# Fitting a nanobody to a nonpolar site on an SRPBCC protein

A surface made of leucine, valine, phenylalanine, proline, alanine and glycine offers no charges to pair with, and only its backbone can form hydrogen bonds. This was the problem posed to a nanobody by a site spanning helix, strand and loop on an SRPBCC family protein from Nocardia. All structures and binding effects described here were computed, not measured.

Target sequence: MASTTVDTVVPAPRDVVYRLFAERDSLNAHLPVRITLRKPGAPEPSGVGAQYHVGLGGVGVTEETTDLVPGERVEYRIIAGAPVKRHVGTITLADAPGGTLVSYRMESEPSLPVPDKATELFLRALISPFLKAVKKAVAN

Starting nanobody: EVQLVESGGGLVQAGGSLRLSCVASGIVLMGFFNAWYRQPPGNERDWVATIAFWIKIYADSVKGRFTVSRDNAKNTLYLQMNSLEPEDTATYYCWDVRLKIWGQGTLVTVSS

Folding the sequences together gives this model.
């Protein structure tokens, strides 16, 4: 099992940053992939149980939102499309000088024998564009 | 039926270069998790490189020497191997996340 956490400060209020992560498809303009809502959650379409496809041309992974704490936490898991036994993404938010401290953690248990170091590098590479996209989104 | 066919292997001198190809039929490679593995003689299959989304990652033993890429128009996965060493001798296999059965692979032999 491999995990990584990337921390950064986003120059925006916590509620603004929360919505960008919680409404997963809000970042499409700034991502190298497309996030598409496939199954709505509750009580709102982006709520818990929402299933998003993350990918291109109908190819990618399906992620299900598993926990939402407004202004504080977004959690999701991969349910299809990747070679993993388990993959969980957790985003936590706190107030910080200059805006919002974002801690983006991914935990992954690959289905194939891949060294933990390689998996950690892959996870960091996955997180980076999302953090950049959020920073770009708030800069407008 | 899904098939991945590896090619481009052969005998090469140490320090040389070789490009492996993997042609997919029955599936489209674009946007999926793809990888190269290799099986040295008498050993287990080892991970070499992965390409997925915007990400390329490599085993430490090949980093800086090998490059994985994909040509979506040709539905082909590539492995460019530079600065080959005798330790790179192996049968090379391509992989897609949807693959159920490994292909035959392509043998690379690096002579000193």
């Amino acid at each position: 099992m491999a995990s990584t956490t990337v921390d950064t400060v986003v120059p925006a209020p916590r509620d603004v940053v929360y919505r960008l992560f919680a409404e997963r498809d809000s970042l499409n303009a700034h991502l190298p992939v497309r996030i598409t809502l496939r199954k709505p959650g509750a009580p709102e379409p982006s709520g818990v149980g929402a299933q998003y496809h993350v990918g291109l041309g109908g190819v990618g992974v399906t992620e299900e939102t598993t926990d939402l704490v407004p202004g504080e936490r977004v959690e999701y898991r991969i349910i299809a499309g990747a070679p993993v036994k388990r993959h969980v993404g957790t985003i936590t938010l706190a107030d910080a000088p200059g805006g919002t401290l974002v801690s983006y953690r991914m935990e992954s248990e690959p289905s194939l024998p891949v060294p933990d170091k390689a998996t950690e590098l892959f996870l960091r590479a996955l997180i980076s564009p999302f953090l950049k996209a959020v920073k770009k989104a708030v800069a407008n | 039926e899904v098939q991945l066919v590896e090619s481009g292997g052969g005998l090469v001198q140490a320090g040389g270069s070789l490009r492996l190809s993997c042609v997919a039929s029955g599936i489209v490679l674009m946007g999926f998790f793809n990888a190269w593995y290799r099986q040295p003689p008498g050993n287990e299959r080892d991970w070499v490189a992965t390409i997925a989304f915007w990400i390329k990652i490599y085993a430490d033993s090949v980093k800086g020497r090998f490059t994985v890429s994909r040509d979506n128009a040709k539905n082909t996965l590539y492995l460019q191997m530079n600065s080959l060493e005798p330790e790179d001798t192996a049968t090379y296999y391509c992989w897609d996340v949807r693959l159920k059965i490994w292909g035959q692979g392509t043998l690379v032999t690096v002579s000193s």

Numbering is sequential along each chain rather than by an antibody scheme. Every replacement was made in the binder, on the best design so far, called the parent sequence.

## Trial 1: Ile57Val and Arg98Lys

Ile57 in CDR2 and Arg98 in CDR3 had no assignable contacts, because the starting nanobody could not be placed reliably. With Ile57Val and Arg98Lys in place, the binder was predicted to far outbind the parent sequence, and both were kept. Val57 rested against the target's helical Leu121 and Phe122, while Lys98 made no lasting contact. The smaller valine may have fitted the helix better, though neither replacement was tested alone.

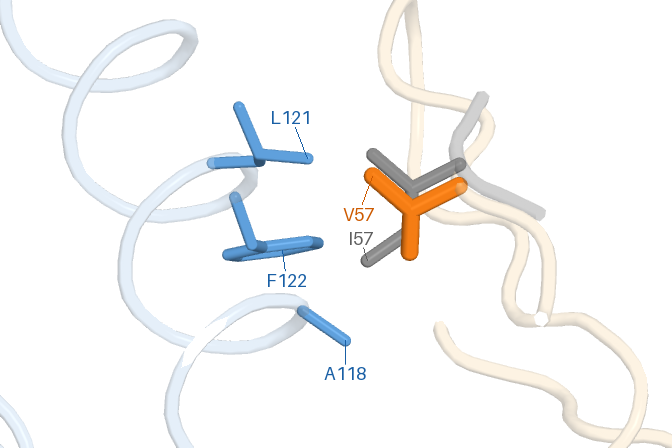
Ile57Val beside target Ala118, Leu121 and Phe122, with the old side chain gray, the new one orange and target residues blue. In every panel, a dashed line is a polar contact in that particular model; the text follows the consensus of the predictions, so the two can differ.

## Trial 2: Met30Leu, Val57Phe and Val97Asn

Met30 in CDR1 had no steady partner, Val57 touched target Leu121 and Phe122, and Val97 in CDR3 met target Ala82 and Pro83. As a result of these replacements, predicted affinity was lost, and the parent stayed. Leu30 remained unengaged, Phe57 added target Ala118, and Asn97 hydrogen-bonded to the target's Gly81 backbone. However, binder Phe32 left target Gly60 and Val61, and binder Phe33 shifted off target Phe122, suggesting that disturbed packing outweighed the gains.

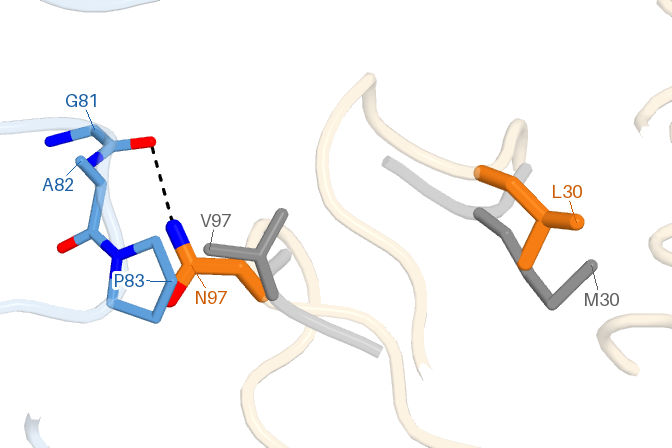
Val97Asn and Met30Leu, with target Gly81, Ala82 and Pro83.

## Trial 3: Phe32Asp, Trp54Gln and Val57Met

Phe32 in CDR1 covered the target's Val59–Val61 strand, and Val57 met the helix. Trp54 in CDR2 touched target Pro32, Val33, Leu126 and Pro129 and hydrogen-bonded to the Ala125 backbone. Following the replacements, the modelled complex showed severely impaired binding, and the variant was dropped. No reliable pose remained, plausibly because polar groups had displaced two rings from nonpolar surfaces.

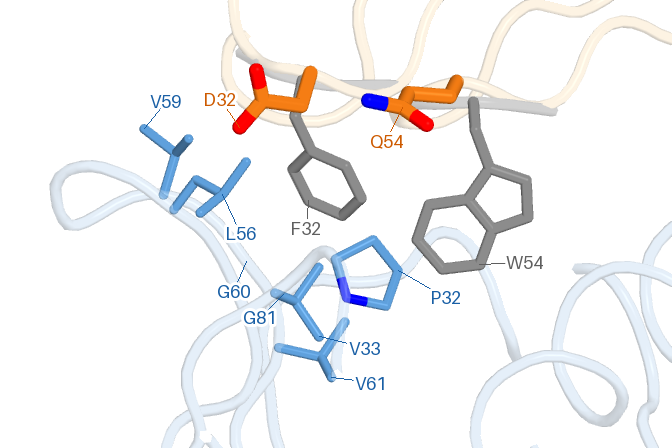
Trp54Gln and Phe32Asp, overlaid on the parent's pose, with target Pro32, Val33 and Val59–Val61.

## Trial 4: Phe33Tyr, Thr50Ile and Val57Pro

Phe33 in CDR1 bridged target Pro83 and Phe122, the latter also touched by Thr50 and Val57 in CDR2. The variant's complex was predicted to be far looser than the parent's, and it was discarded. The binder could no longer be placed. An added hydroxyl, extra bulk or proline's constrained backbone could each have upset packing around target Phe122.

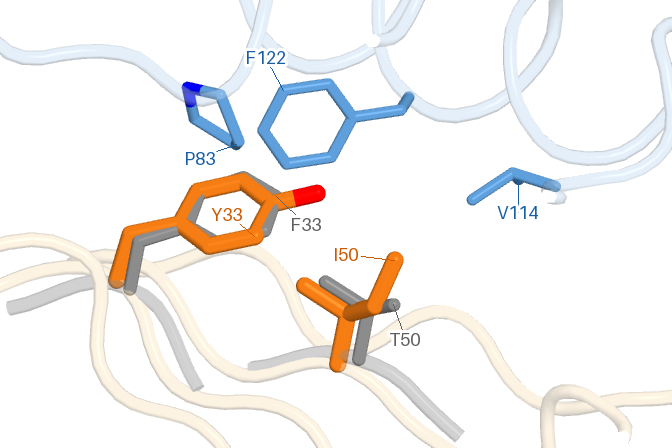
Phe33Tyr and Thr50Ile, with target Pro83, Val114 and Phe122.

## Trial 5: Ala52Ser, Ile55Lys and Val97Leu

In CDR2, Ala52 touched target Phe122, and Ile55 lay across target Phe122, Ala125 and Leu126. Val97 met the target's Ala82–Pro83 loop. With these replacements in place, the binder was predicted to underperform the parent badly and was set aside. Its pose became uncertain. Lysine's charge against a nonpolar helix was a plausible cause, though not an isolated one.

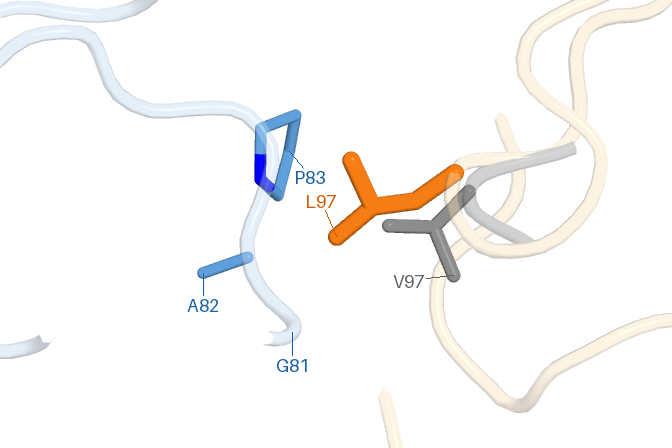
Val97Leu, overlaid on the parent's pose, with target Gly81, Ala82 and Pro83.

## Trial 6: Phe33Val and Trp54Met

Phe33 spanned target Pro83 and Phe122, while Trp54 joined the target's Pro32–Val33 loop to its helix. As a result of the pair, computed affinity fell steeply, and neither was kept. No dependable pose emerged. Both newcomers were hydrophobic, so ring shape, size or tryptophan's hydrogen bond probably mattered too.

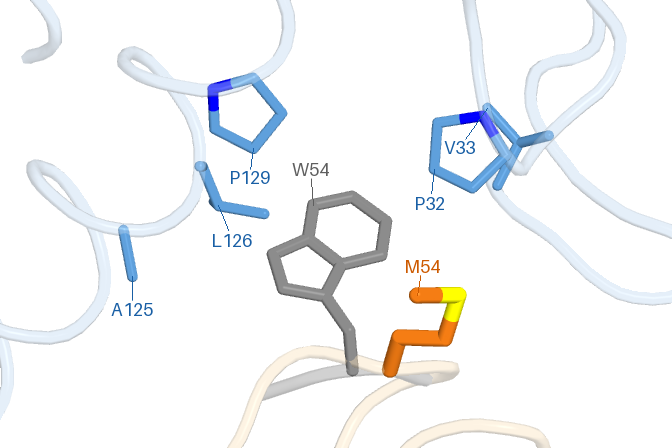
Trp54Met, with target Pro32, Val33, Ala125, Leu126 and Pro129.

## Trial 7: Met30Gly and Val57Phe

Met30 lacked a steady contact, and Val57 adjoined target Leu121 and Phe122. Following both replacements, the complex showed greatly impaired predicted binding, leaving the parent unchanged. Gly30 grazed target Val59, and Phe57 traded target Leu121 for Ala118. Binder Phe32 moved onto target Gly55 and Leu56, which binder Phe53 lost. As in trial 2, a ring at position 57 accompanied rearranged packing, although glycine may also have loosened CDR1.

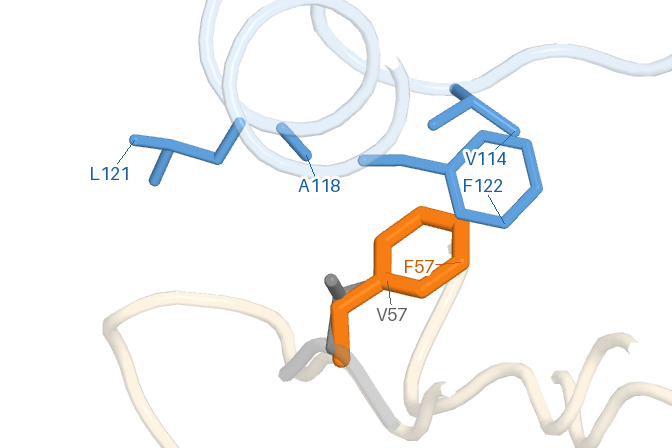
Val57Phe, with target Val114, Ala118, Leu121 and Phe122.

## Trial 8: Phe32Trp and Ile55Leu

Phe32 lay along target Val59–Val61, and Ile55 against target Phe122, Ala125 and Leu126. The complex bearing both replacements was modelled as looser than the parent's and was not pursued. Trp32 added target Ala82 and hydrogen bonds to the Gly60 and Gly81 backbones, and Leu55 kept isoleucine's partners. Binder Trp54, however, lost target Leu126 and its bond to Ala125. Gains at the strand may have been paid for at the helix.

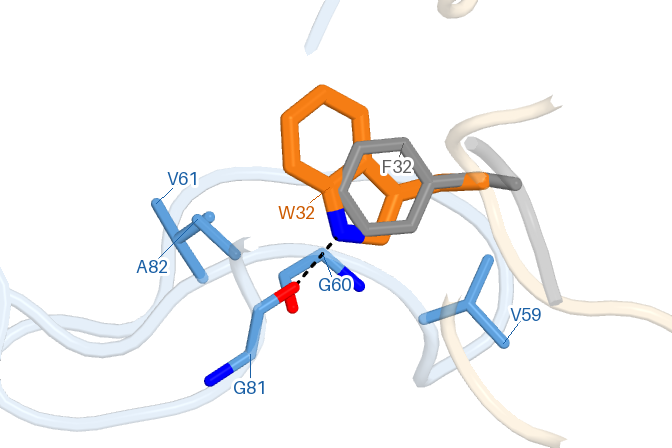
Phe32Trp, with target Val59–Val61, Gly81 and Ala82.

## Trial 9: Phe33Tyr, Thr50Ile and Phe53Leu

Phe33 and Thr50 shared target Phe122, while Phe53 in CDR2 covered target Gly55 and Leu56. With all three replaced, the binder was expected to fall far short of the parent and was abandoned. It had no trustworthy pose. Phe33Tyr and Thr50Ile had also appeared together in trial 4, casting suspicion on that pair without separating them.

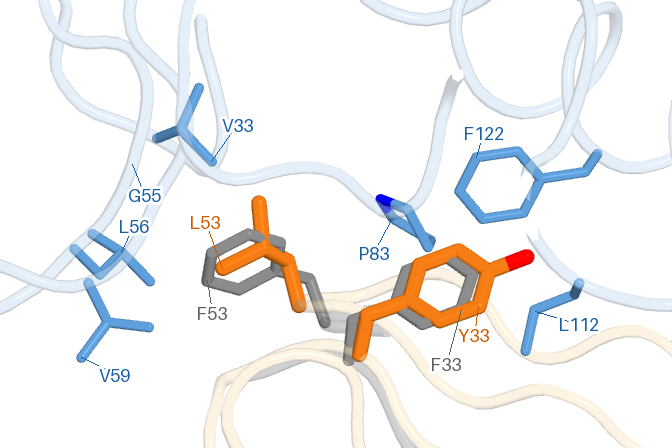
Phe53Leu and Phe33Tyr, with target Gly55, Leu56, Pro83 and Phe122.

## Trial 10: Val28Thr, Met30Arg and Val57Glu

Val28 and Met30 in CDR1 had no regular partners, whereas Val57 touched target Leu121 and Phe122. As a result of the replacements, much predicted affinity was lost, and the parent stood. The pose was unresolved. Glutamate was the likeliest cause, since it put a water-seeking carboxylate against hydrocarbon.

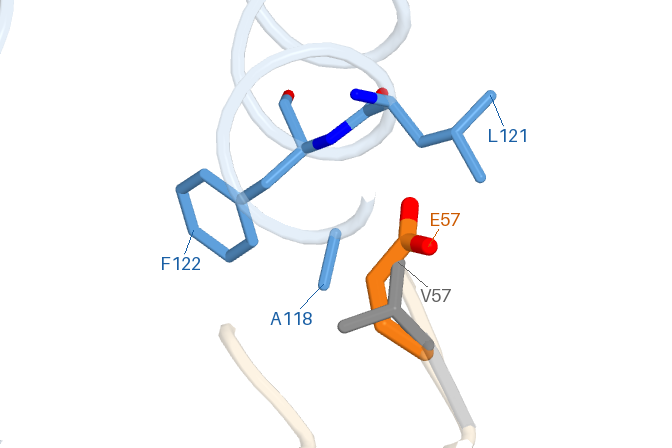
Val57Glu, overlaid on the parent's pose, with target Ala118, Leu121 and Phe122.

## Trial 11: Phe32Tyr, Phe33Pro and Ile55Phe

Phe32 met the target strand, Phe33 target Pro83 and Phe122, and Ile55 the helix. Following these replacements, modelled binding was sharply impaired, and none was retained. No convincing pose was found. Proline may have distorted CDR1 while removing a ring, and Phe55 may have crowded the helix.

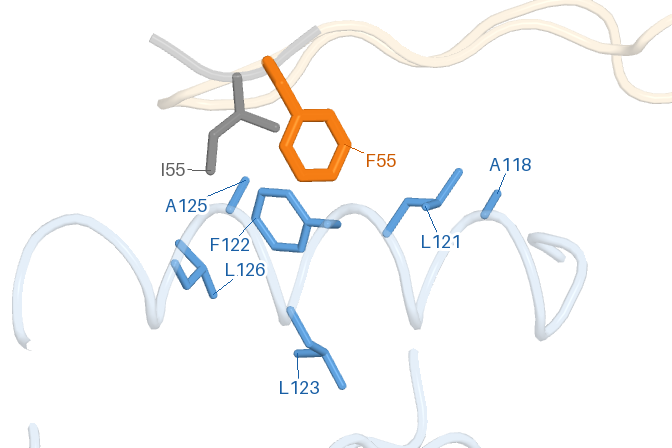
Ile55Phe, with target Phe122, Ala125 and Leu126.

## Trial 12: Phe32Met and Ile55Met

Phe32 covered target Val59–Val61, and Ile55 touched target Phe122, Ala125 and Leu126. The double-methionine complex was predicted to be much looser than the parent's and went no further. Met55 kept the same partners, but Met32 exchanged target Val61 for Leu56, which binder Phe53 lost. Binder Phe33 gained target Val61, Gly81 and Ala82. These shifts hardly explained so large a decline, though flexible side chains may cost more to immobilize.

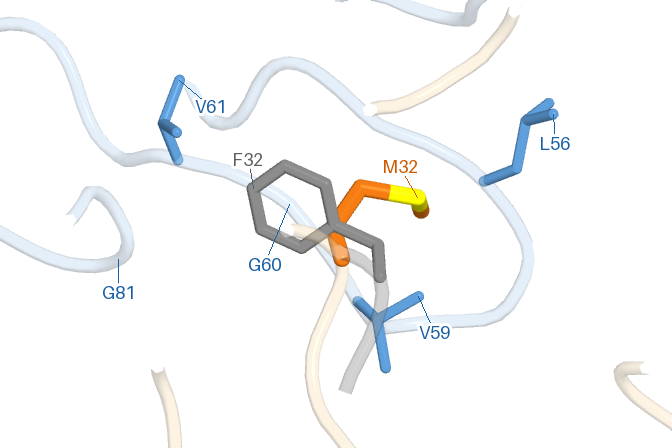
Phe32Met, with target Leu56, Val59–Val61 and Gly81.

## Trial 13: Phe32Leu, Val57Ile and Trp95Glu

Phe32 lay on the target strand, Val57 on the helix, and Trp95 in CDR3 on target Pro83 and Leu112. With the three replacements in place, the binder was predicted to trail the parent widely and was dropped. Its placement was unreliable. Two rings were gone and a charge had arrived, so the return of Ile57 could not be judged separately.

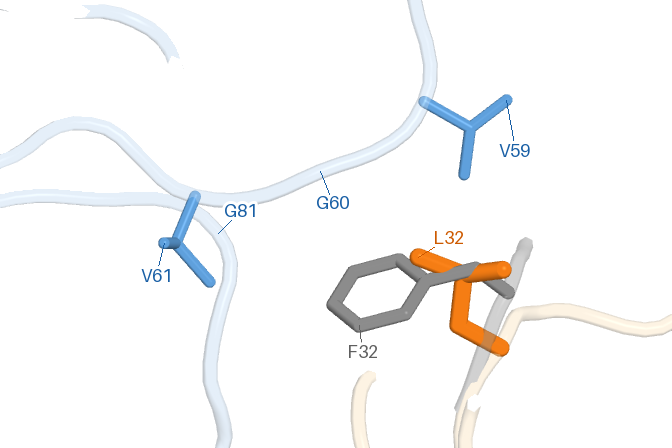
Phe32Leu, with target Val59–Val61 and Gly81.

## Trial 14: Phe33Trp, Trp54Tyr and Val57Ser

All three original residues touched the target helix, with Phe33 also reaching target Pro83 and Trp54 target Pro32 and Val33. As a result of the replacements, computed affinity dropped heavily, and the parent remained. No pose was well defined. The resized rings may have fitted poorly, while serine offered the helix little nonpolar surface.

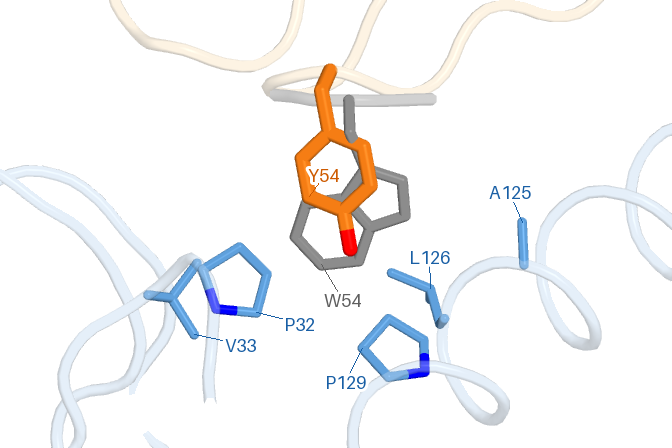
Trp54Tyr, with target Pro32, Val33, Ala125, Leu126 and Pro129.

## Trial 15: Phe33Glu, Ile55Val and Val57Pro

Phe33, Ile55 and Val57 all converged on target Phe122. Following their replacement, the complex showed markedly impaired predicted binding, and the variant was discarded. It lacked a credible pose. A new charge, a shorter side chain and a proline probably dismantled this hydrophobic cluster together.

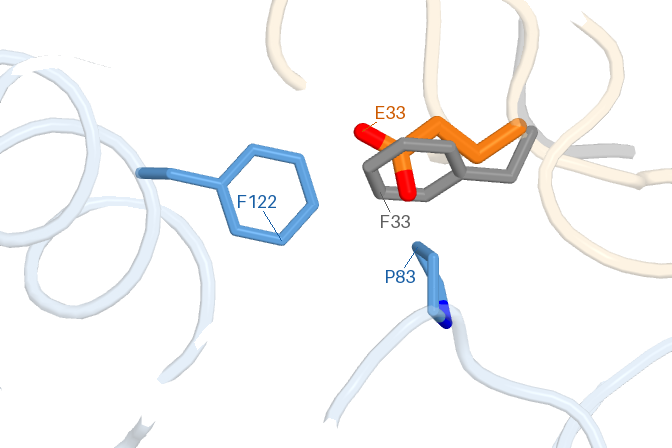
Phe33Glu, overlaid on the parent's pose, with target Pro83 and Phe122.

## Trial 16: Leu29Ser, Asn34His and Thr50Val

Leu29 and Asn34 made no persistent target contact, while Thr50 touched target Phe122. The complex bearing these replacements was predicted to be tighter, and the variant became the parent sequence. Ser29 and His34 remained unengaged, Val50 kept target Phe122, and binder Tyr37 lost target Leu112. Valine exchanges threonine's hydroxyl for a methyl without isoleucine's extra length, which plausibly suited the neighboring ring. The other two replacements may have contributed indirectly.

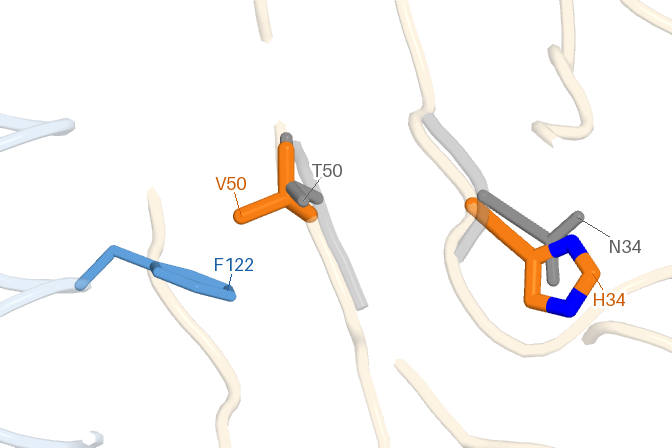
Thr50Val and Asn34His, with target Phe122.

## Trial 17: Phe32Gly, Ala52Tyr and Trp95Phe

Phe32 now touched target Gly81 as well as Val59–Val61. Ala52 met target Phe122, and Trp95 target Pro83 and Leu112. With these replacements in place, the binder was predicted to underperform the new parent greatly and was not kept. Gly32 only brushed target Val59, Tyr52 kept target Phe122, and Phe95 lost target Pro83. Binder Tyr37 also lost its hydrogen bond to the target's Pro113 backbone. Lost aromatic coverage probably accounted for much of the decline.

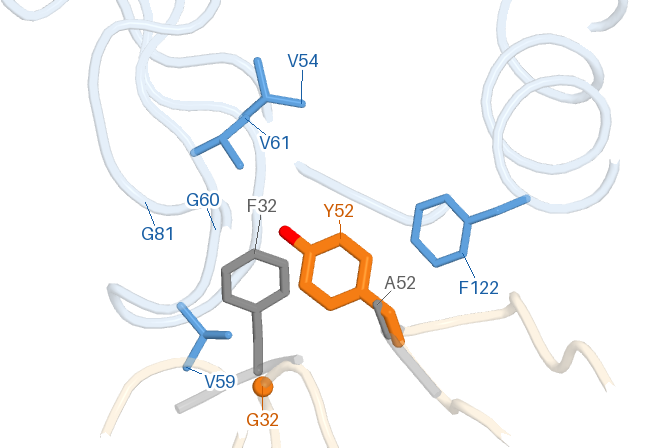
Phe32Gly and Ala52Tyr, with target Val59–Val61, Gly81 and Phe122.

## What the target asks of a binder

The best design came from trial 16 and carried Leu29Ser, Asn34His, Thr50Val, Ile57Val and Arg98Lys. It was predicted to bind far better than the start, with moderate confidence in its interface.

Final nanobody: EVQLVESGGGLVQAGGSLRLSCVASGIVSMGFFHAWYRQPPGNERDWVAVIAFWIKVYADSVKGRFTVSRDNAKNTLYLQMNSLEPEDTATYYCWDVKLKIWGQGTLVTVSS

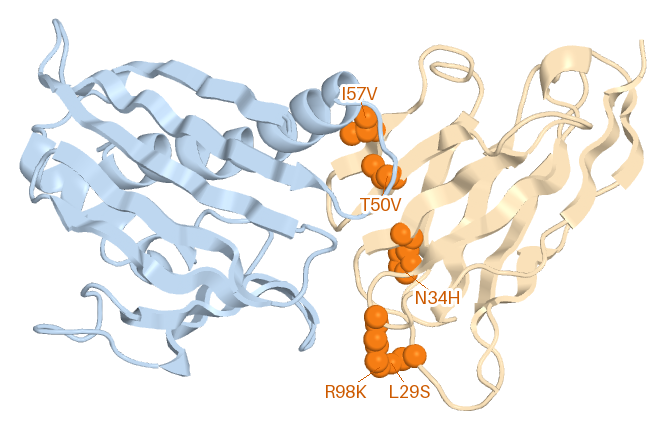
The final complex, with the target pale blue, the binder pale orange and side chains differing from the start as orange spheres.

The predictions favored a close-fitting nonpolar cluster around target Phe122: compact Val50, Ala52 and Val57, branched Ile55 and aromatic Phe33. Around it, the binder's Phe32 and Phe53 covered the target strands, Trp54 linked loop and helix, and Trp95 and Val97 met target Pro83. Framework Trp47 covered target Val114, Pro115 and Ala118, while Tyr37 and Trp54 supplied hydrogen bonds to the target backbone.

Because replacements always came in groups, individual preferences remain inferences. Taken together, the predictions favored keeping these rings and avoiding charges or prolines at contact positions and bulk at position 57. Extra hydrogen bonds brought no predicted net benefit when established packing was lost alongside them.